Scientist: The target is the copper chaperone CopZ from Bacillota: MTKKIYIEGMTCNHCAKAVENALKGLHGVMSASVNLAEKYAVVELHHPIEDEKFVAAVDDAGYKVVKIE

The starting nanobody is: EVQLVESGGGLVQPGGSLRLSCAASGFTVYEYTMGWFRQAPGQEREFVALIFRRTRVIDYSDSAKGRFTISRDNAKNTVYLQMNSLKPEDTGVYFCAAFIRGYMTNSRESWQYWGQGTQVTVSS

Predicted structure:
Amino acid sequence: MTKKIYIEGMTCNHCAKAVENALKGLHGVMSASVNLAEKYAVVELHHPIEDEKFVAAVDDAGYKVVKIE
Amino acid sequence: EVQLVESGGGLVQPGGSLRLSCAASGFTVYEYTMGWFRQAPGQEREFVALIFRRTRVIDYSDSAKGRFTISRDNAKNTVYLQMNSLKPEDTGVYFCAAFIRGYMTNSRESWQYWGQGTQVTVSS
């Protein structure tokens, strides 16, 4: 299953990498890929994960989630 | 100087419980994502649980979910791991760790501060 996470504050490839790594650190995340131009990350999940975990992980990377689809 | 000091380990029978403590100094535990890891002899350290900075949001490994509870006491600047229904497979040294915001969480190298560890032995 996948989720799309819209994130503010990512302005460079280093920022995108930090977000990808933070999301991949969550238990249940198979992969994470940031689209810097469109300001979102896509995660592939082994099982459903509470949205608040994505919010907390992205905050740890230094950025802010604005919505999750 | 940053220090993390674990305590509460010991010998316990299968099915038993232990509560581990991680007393922090040099920083405020509320401001950092805090975690527990464990290491069995001959194995790599493995993730057990974390509690995210400034929140009550928690993530557990599969082996910990449903049996272990991480918590934080800001007044005592201490993080706890309540371990219930212990199994021989839970035997190992348990480490408290702190994550520095802006680094990667997906490896042990991203966790910058580590305690000395406390031994947990589960056997009959």
């Amino acid at each position: 299953m996948t989720k799309k996470i819209y994130i503010e504050g990512m302005t460079c490839n280093h920022c995108a990498k930090a977000v990808e790594n933070a999301l991949k650190g969550l238990h249940g995340v198979m992969s994470a890929s940031v689209n810097l131009a469109e300001k979102y990350a896509v995660v592939e999940l082994h099982h459903p994960i509470e949205d608040e975990k994505f919010v907390a992980a992205v905050d740890d990377a230094g950025y802010k989630v604005v919505k999750i689809e | 100087e940053v220090q993390l000091v674990e305590s509460g380990g010991g010998l316990v029978q299968p099915g038993g419980s232990l509560r581990l403590s991680c007393a922090a100094s040099g920083f405020t535990v509320y401001e950092y994502t805090m975690g527990w890891f464990r290491q069995a002899p001959g194995q790599e350290r493995e993730f057990v649980a974390l509690i995210f900075r400034r929140t009550r949001v928690i993530d557990y490994s599969d082996s910990a979910k449903g049996r272990f509870t991480i918590s934080r006491d800001n007044a005592k600047n201490t993080v706890y791991l309540q371990m219930n229904s212990l199994k021989p497979e839970d035997t190992g040294v348990y480490f408290c760790a702190a994550f520095i915001r802006g680094y990667m969480t997906n490896s042990r190298e991203s966790w910058q501060y580590w305690g000395q560890g406390t031994q947990v032995t589960v056997s009959s």

Colleague: Every structure here is a computed model, and every outcome a prediction rather than a measurement.

Scientist: Numbering sequentially along each chain, what does the binder mutation R101->K in CDR3 do?

Colleague: It ranks worse than the start, which remains our reference. Lysine keeps the positive charge with fewer hydrogen-bonding options, but neither design is placed reliably on the target, so contacts cannot explain the drop.

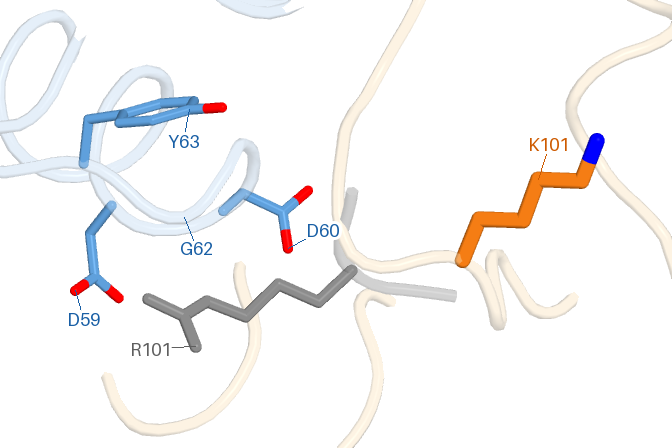
R101->K near target D59, D60, G62 and Y63, with the old side chain gray, the new one orange and target residues blue. Here and below, any dashes link polar atoms that lie close in one sampled model; a bond that most other predictions lack is treated as absent in the text.

Scientist: What about F52->P + F99->Y, in CDR2 and CDR3?

Colleague: That pair is expected to hurt. Proline removes an aromatic ring and constrains the backbone, while tyrosine adds a hydroxyl. The pose is still uncertain, and neither mutation can be singled out.

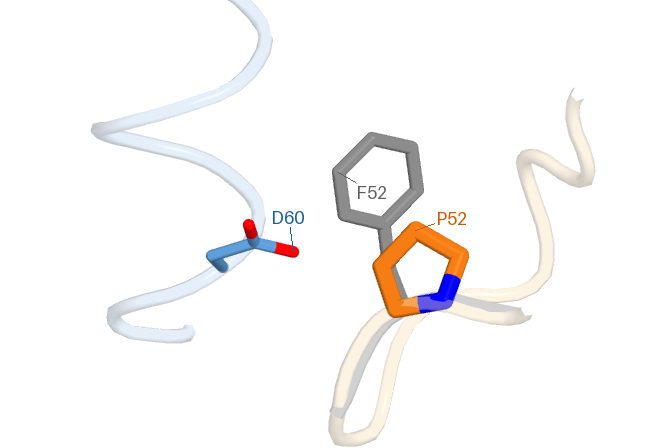
F52->P near target D60, with the old binder laid onto the new pose.

Scientist: And M104->A + T105->P in CDR3?

Colleague: This candidate ranks about level, so the reference stays. Trimming methionine and stiffening the loop still gives no dependable pose.

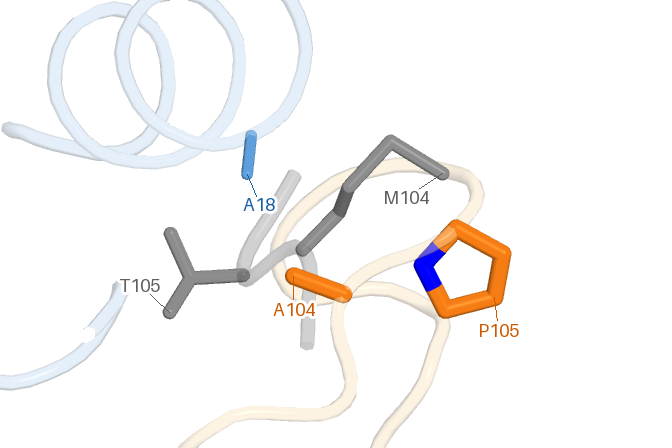
M104->A + T105->P near target A18, with the old binder laid onto the new pose.

Scientist: How does T33->A in CDR1 fare?

Colleague: It is inferior by the score. Alanine lacks threonine's hydrogen-bonding hydroxyl, though without a trustworthy pose I cannot point to a lost partner.

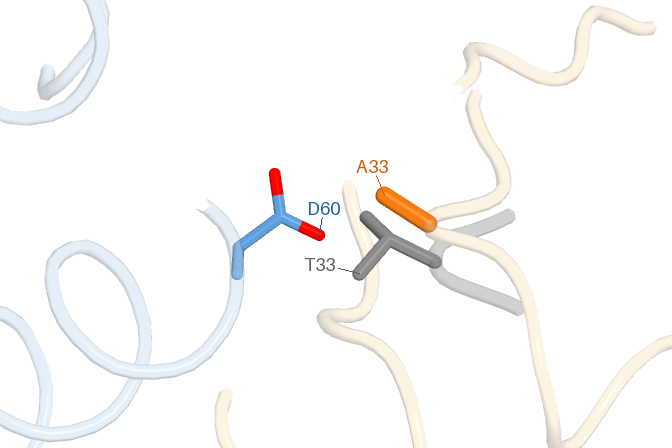
T33->A beside target D60.

Scientist: What happens with F99->R + M104->W + T105->I?

Colleague: It ranks better and becomes the reference. There is now a credible pose: binder R99 forms a salt bridge with target D60, W104 lies against target A18, N21, A22 and A61, and I105 meets target H14. Arginine complements an acidic helix residue as phenylalanine cannot, but this candidate alone does not separate the three mutations.

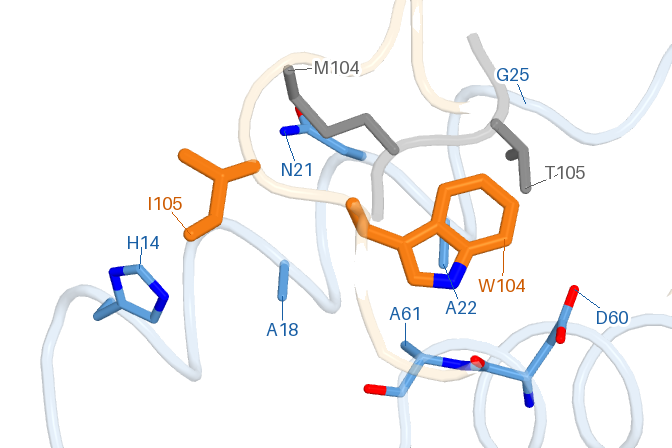
M104->W + T105->I among target H14, A18, N21, A22 and A61.

Scientist: From there, what about R56->T + W104->N + I105->L?

Colleague: The ranking is essentially unchanged, and we keep the reference. Neither residue at binder position 56 holds a lasting contact. N104 gives up tryptophan's packing, while L105 rests on target A18 instead of H14. That suggests the large ring is dispensable.

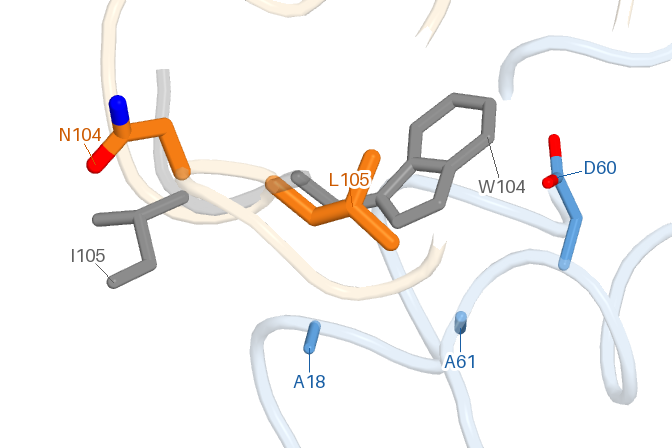
W104->N + I105->L near target A18, D60 and A61, with the old binder laid onto the new pose.

Scientist: Suppose we make F52->W + G102->L.

Colleague: That ranks far worse, and the pose becomes unreliable. In the reference, binder F52 nestles against target L26, A56, A57 and D60, and G102 makes a backbone-to-backbone hydrogen bond with that D60. Both replacements add bulk, so either may crowd a close fit.

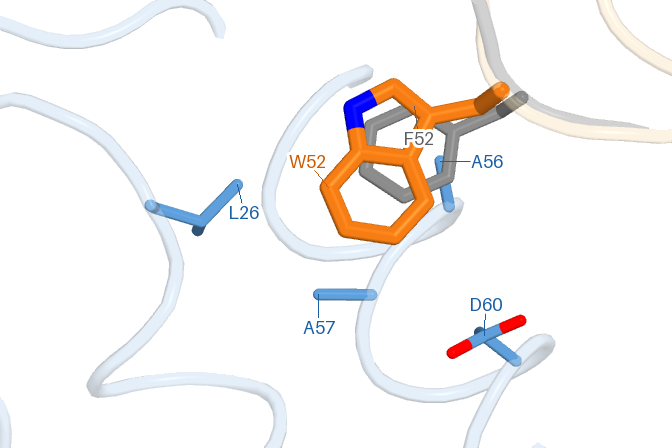
F52->W among target L26, A56, A57 and D60.

Scientist: What does R99->A do alone?

Colleague: It is expected to hurt badly. Alanine cannot make the salt bridge to target D60, and no convincing pose remains. As a single mutation, it is good evidence that the arginine anchors the modelled interface.

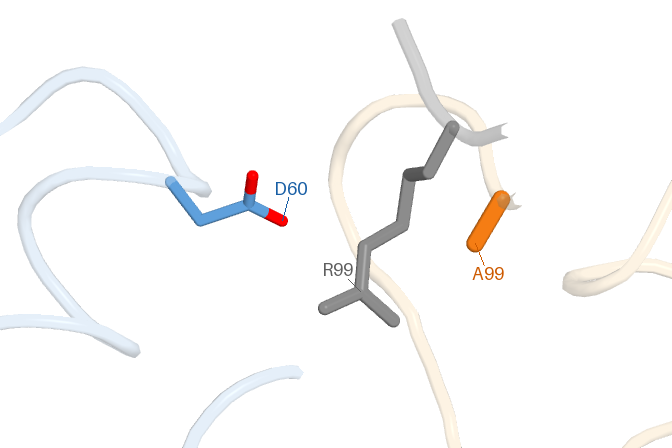
R99->A beside target D60.

Scientist: How about T33->R + V57->H?

Colleague: By the score, it is far inferior. Binder T33 hydrogen-bonds to target D60 in the reference, and V57 in CDR2 sits against target helix residues E52, K53 and A56. The candidate has no clear placement. Arginine might seem to suit an aspartate, but it may be too long here, or histidine may fit the helix poorly.

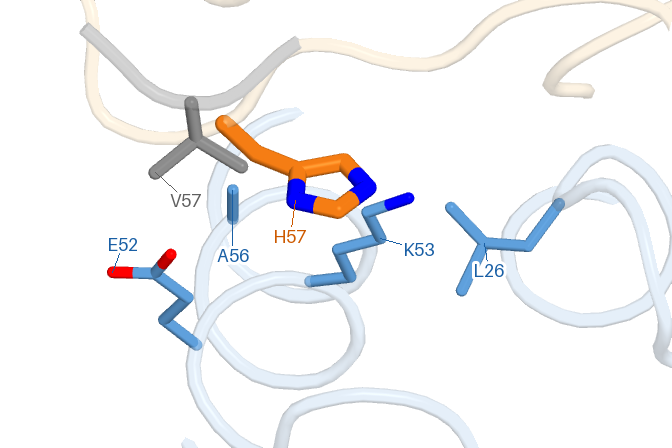
V57->H near target L26, E52, K53 and A56, with the candidate overlaid on the reference pose.

Scientist: And R99->A + G102->A + S107->M?

Colleague: It ranks far worse, with no dependable pose. Binder R99 and G102 both engage target D60 in the reference, whereas S107 has no stable partner. Losing arginine is damaging enough alone, so this says little about the other two.

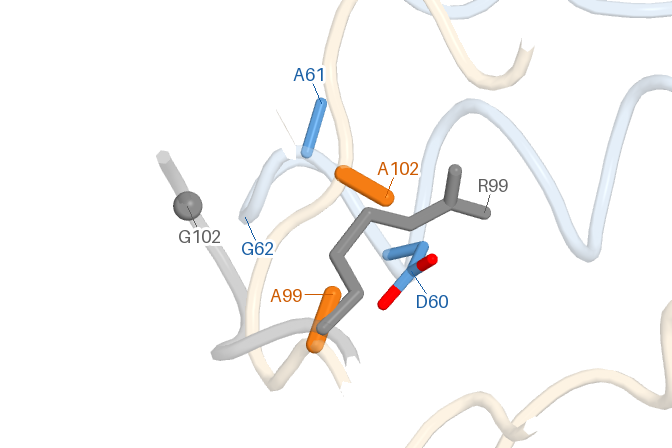
R99->A + G102->A near target D60, A61 and G62, with the candidate overlaid on the reference pose.

Scientist: What comes of I105->T?

Colleague: It is expected to help, and this becomes the reference. Restoring the starting threonine trades packing against target H14 for a backbone hydrogen bond to target N21. The smaller, polar residue may let the loop settle more comfortably along that helix.

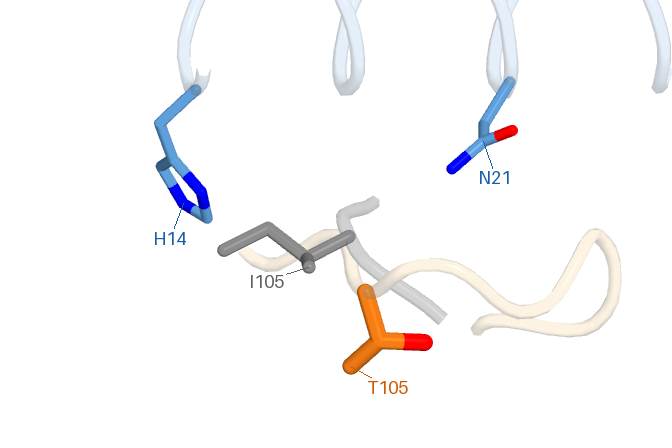
I105->T beside target H14 and N21.

Scientist: Where does R53->G + T105->I land?

Colleague: It ranks worse. Binder R53 loses its salt bridge to target D59, and I105 only grazes target H14, without the bond to N21. Binder I58 also loses its backbone bond to target K53, and R101 its packing against target G62. Binder R54 picks up a salt bridge and packing with target D59, and T55 meets target A56, but apparently these do not compensate.

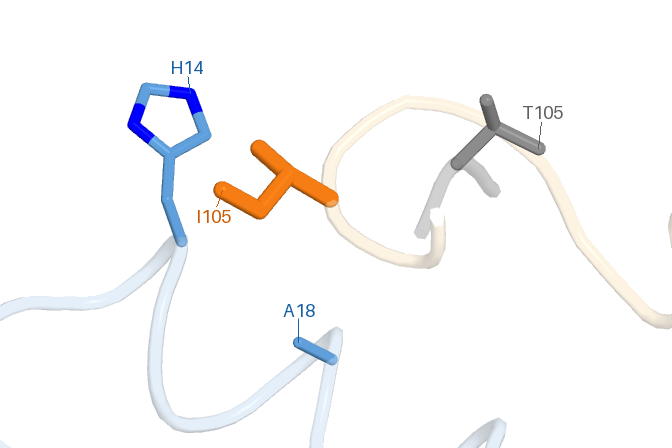
T105->I beside target H14 and A18.

Scientist: What about I100->E + W104->M?

Colleague: This one is superior by the score and takes over as the reference. Binder E100 just brushes target D60, where I100 has no persistent contact. Methionine covers the same target residues as tryptophan: A18, N21, A22 and A61. A flexible chain seems sufficient for this alanine-rich patch, but the contacts do not explain the gain.

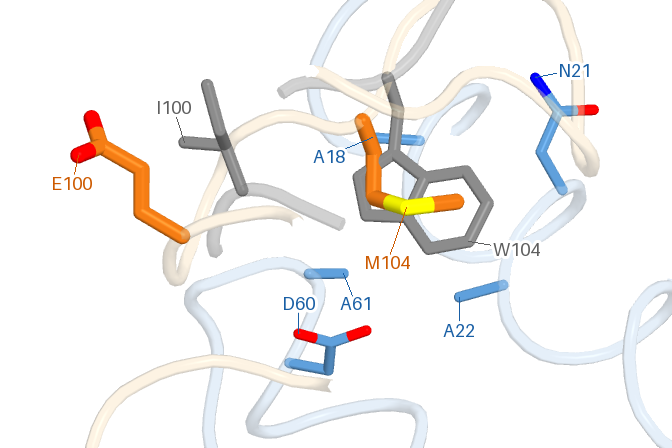
I100->E + W104->M near target A18, N21, A22, D60 and A61.

Scientist: How does the binder fare with D59->F + R99->Y + R108->L?

Colleague: It ranks far worse and loses its defined pose. In the reference, the binder's own D59 lies against target L26 and H27, hydrogen-bonds to the H27 backbone and pairs with target K53. Binder R108 leans on target N21 and K24. Both are replaced along with the arginine that bridges to target D60, whose loss could suffice.

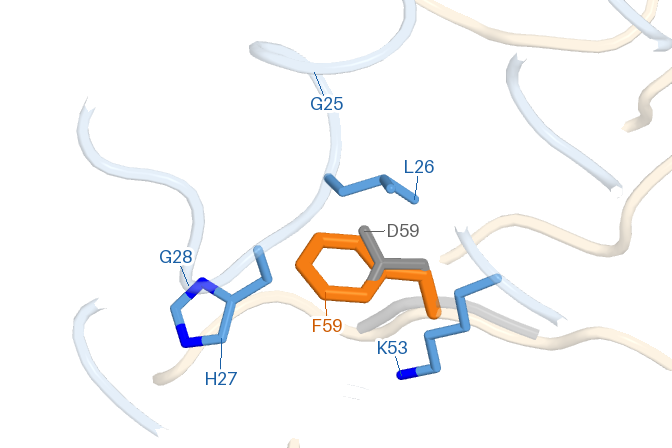
Binder D59->F near target G25, L26, H27 and K53, with the candidate overlaid on the reference pose.

Scientist: And R108->Y by itself?

Colleague: That is expected to hurt. Tyrosine keeps no regular contact, whereas arginine reaches target N21 and K24. A long, flexible side chain probably spans that gap more easily than a rigid ring.

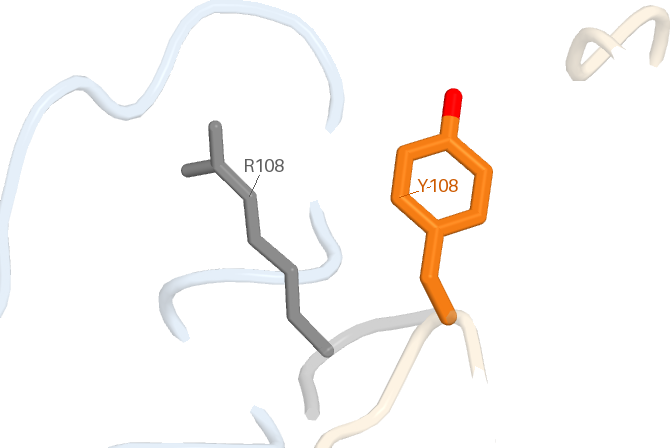
R108->Y, with the old binder laid onto the new pose and no target residue close enough to draw.

Scientist: What of D59->M + R108->H in the binder?

Colleague: It is far inferior by the score, and its placement is uncertain. Methionine cannot reproduce aspartate's polar bonds to target H27 and K53, and histidine may fall short of target N21 and K24. Either loss could contribute.

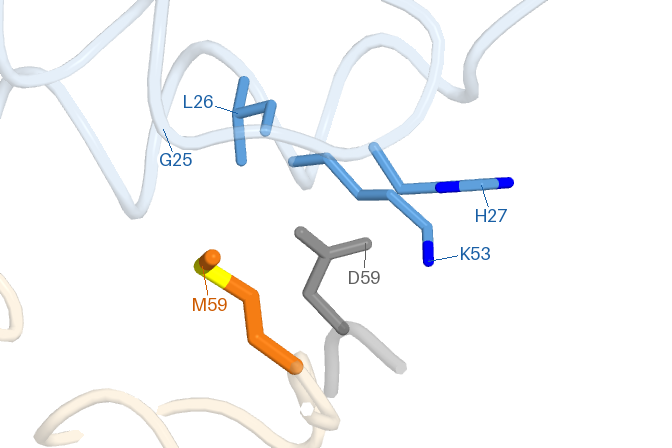
Binder D59->M near target G25, L26, H27 and K53.

Scientist: How do the binder mutations D59->N + E100->S compare?

Colleague: They rank better, giving a new reference. Binder N59 gives up the salt bridge to target K53, but hydrogen-bonds to the backbones of both G25 and H27 while staying against L26. An amide can donate as well as accept hydrogen bonds, which may suit this target loop. S100 still only skims target D60, though dropping a negative charge may ease repulsion.

Elsewhere, binder R101 gains packing against target D59 and a bond to the target Y63 backbone, T105 bonds to the target A61 backbone, and M104 leaves target A18. Neither mutation can take sole credit.

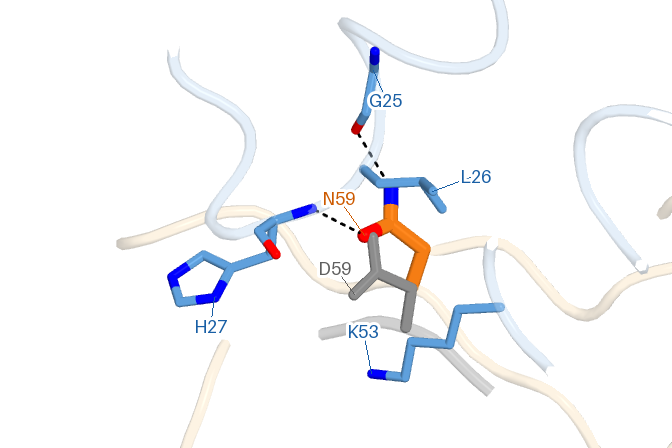
Binder D59->N near target G25, L26, H27 and K53.

Scientist: What does V57->P + R99->I + G102->E do?

Colleague: It is expected to hurt greatly, leaving no reliable pose. Isoleucine removes the salt bridge to target D60, and glutamate brings bulk and like charge to where glycine bonds with that residue's backbone. Proline may also distort the stretch of CDR2 facing target E52, K53 and A56.

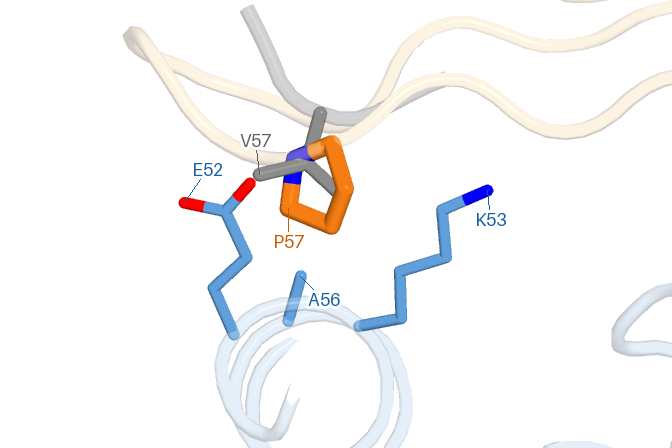
V57->P near target E52, K53 and A56, with the candidate overlaid on the reference pose.

Scientist: Which design is best overall?

Colleague: The current reference, which ranks far better than the start and differs from it by D59->N + F99->R + I100->S: EVQLVESGGGLVQPGGSLRLSCAASGFTVYEYTMGWFRQAPGQEREFVALIFRRTRVINYSDSAKGRFTISRDNAKNTVYLQMNSLKPEDTGVYFCAARSRGYMTNSRESWQYWGQGTQVTVSS

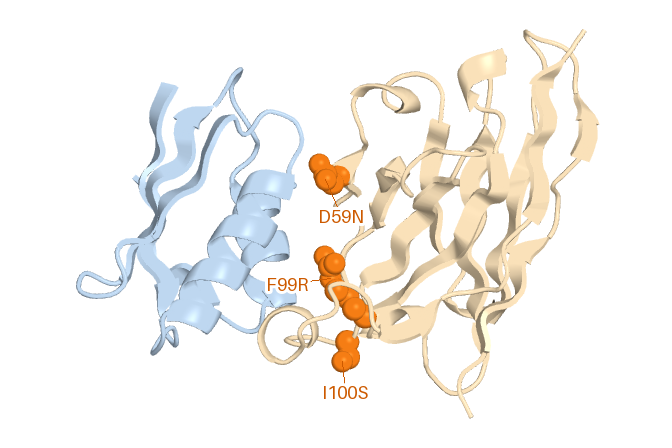
The whole final complex, with the target pale blue, the binder pale orange and side chains that differ from the start as orange spheres.

Scientist: So what does this target want from a binder?

Colleague: The predictions favor surrounding target D60, above all with a salt bridge from binder R99, supported by hydrogen bonds from the small, polar T33 and the G102 backbone. Positively charged binder R53 and R101 pair with neighboring target D59. Against the helix carrying target A56, they favor the aromatic F52 and compact, hydrophobic V57, with binder I58 making a backbone bond to target K53.

The target segment from G25 to H27 seems to prefer a short hydrogen-bonding side chain at binder position 59, with framework D62 and K65 also meeting target H27. In CDR3, position 104 is tolerant, threonine outranks isoleucine at 105, arginine outranks tyrosine at 108, and the best design has a small, neutral serine at 100.

The clearest thing to avoid is replacing R99. Extra bulk at binder positions 33, 52, 57 or 102 and hydrophobic residues at 59 also look unfavorable for predicted binding, although those warnings rest on combined mutations.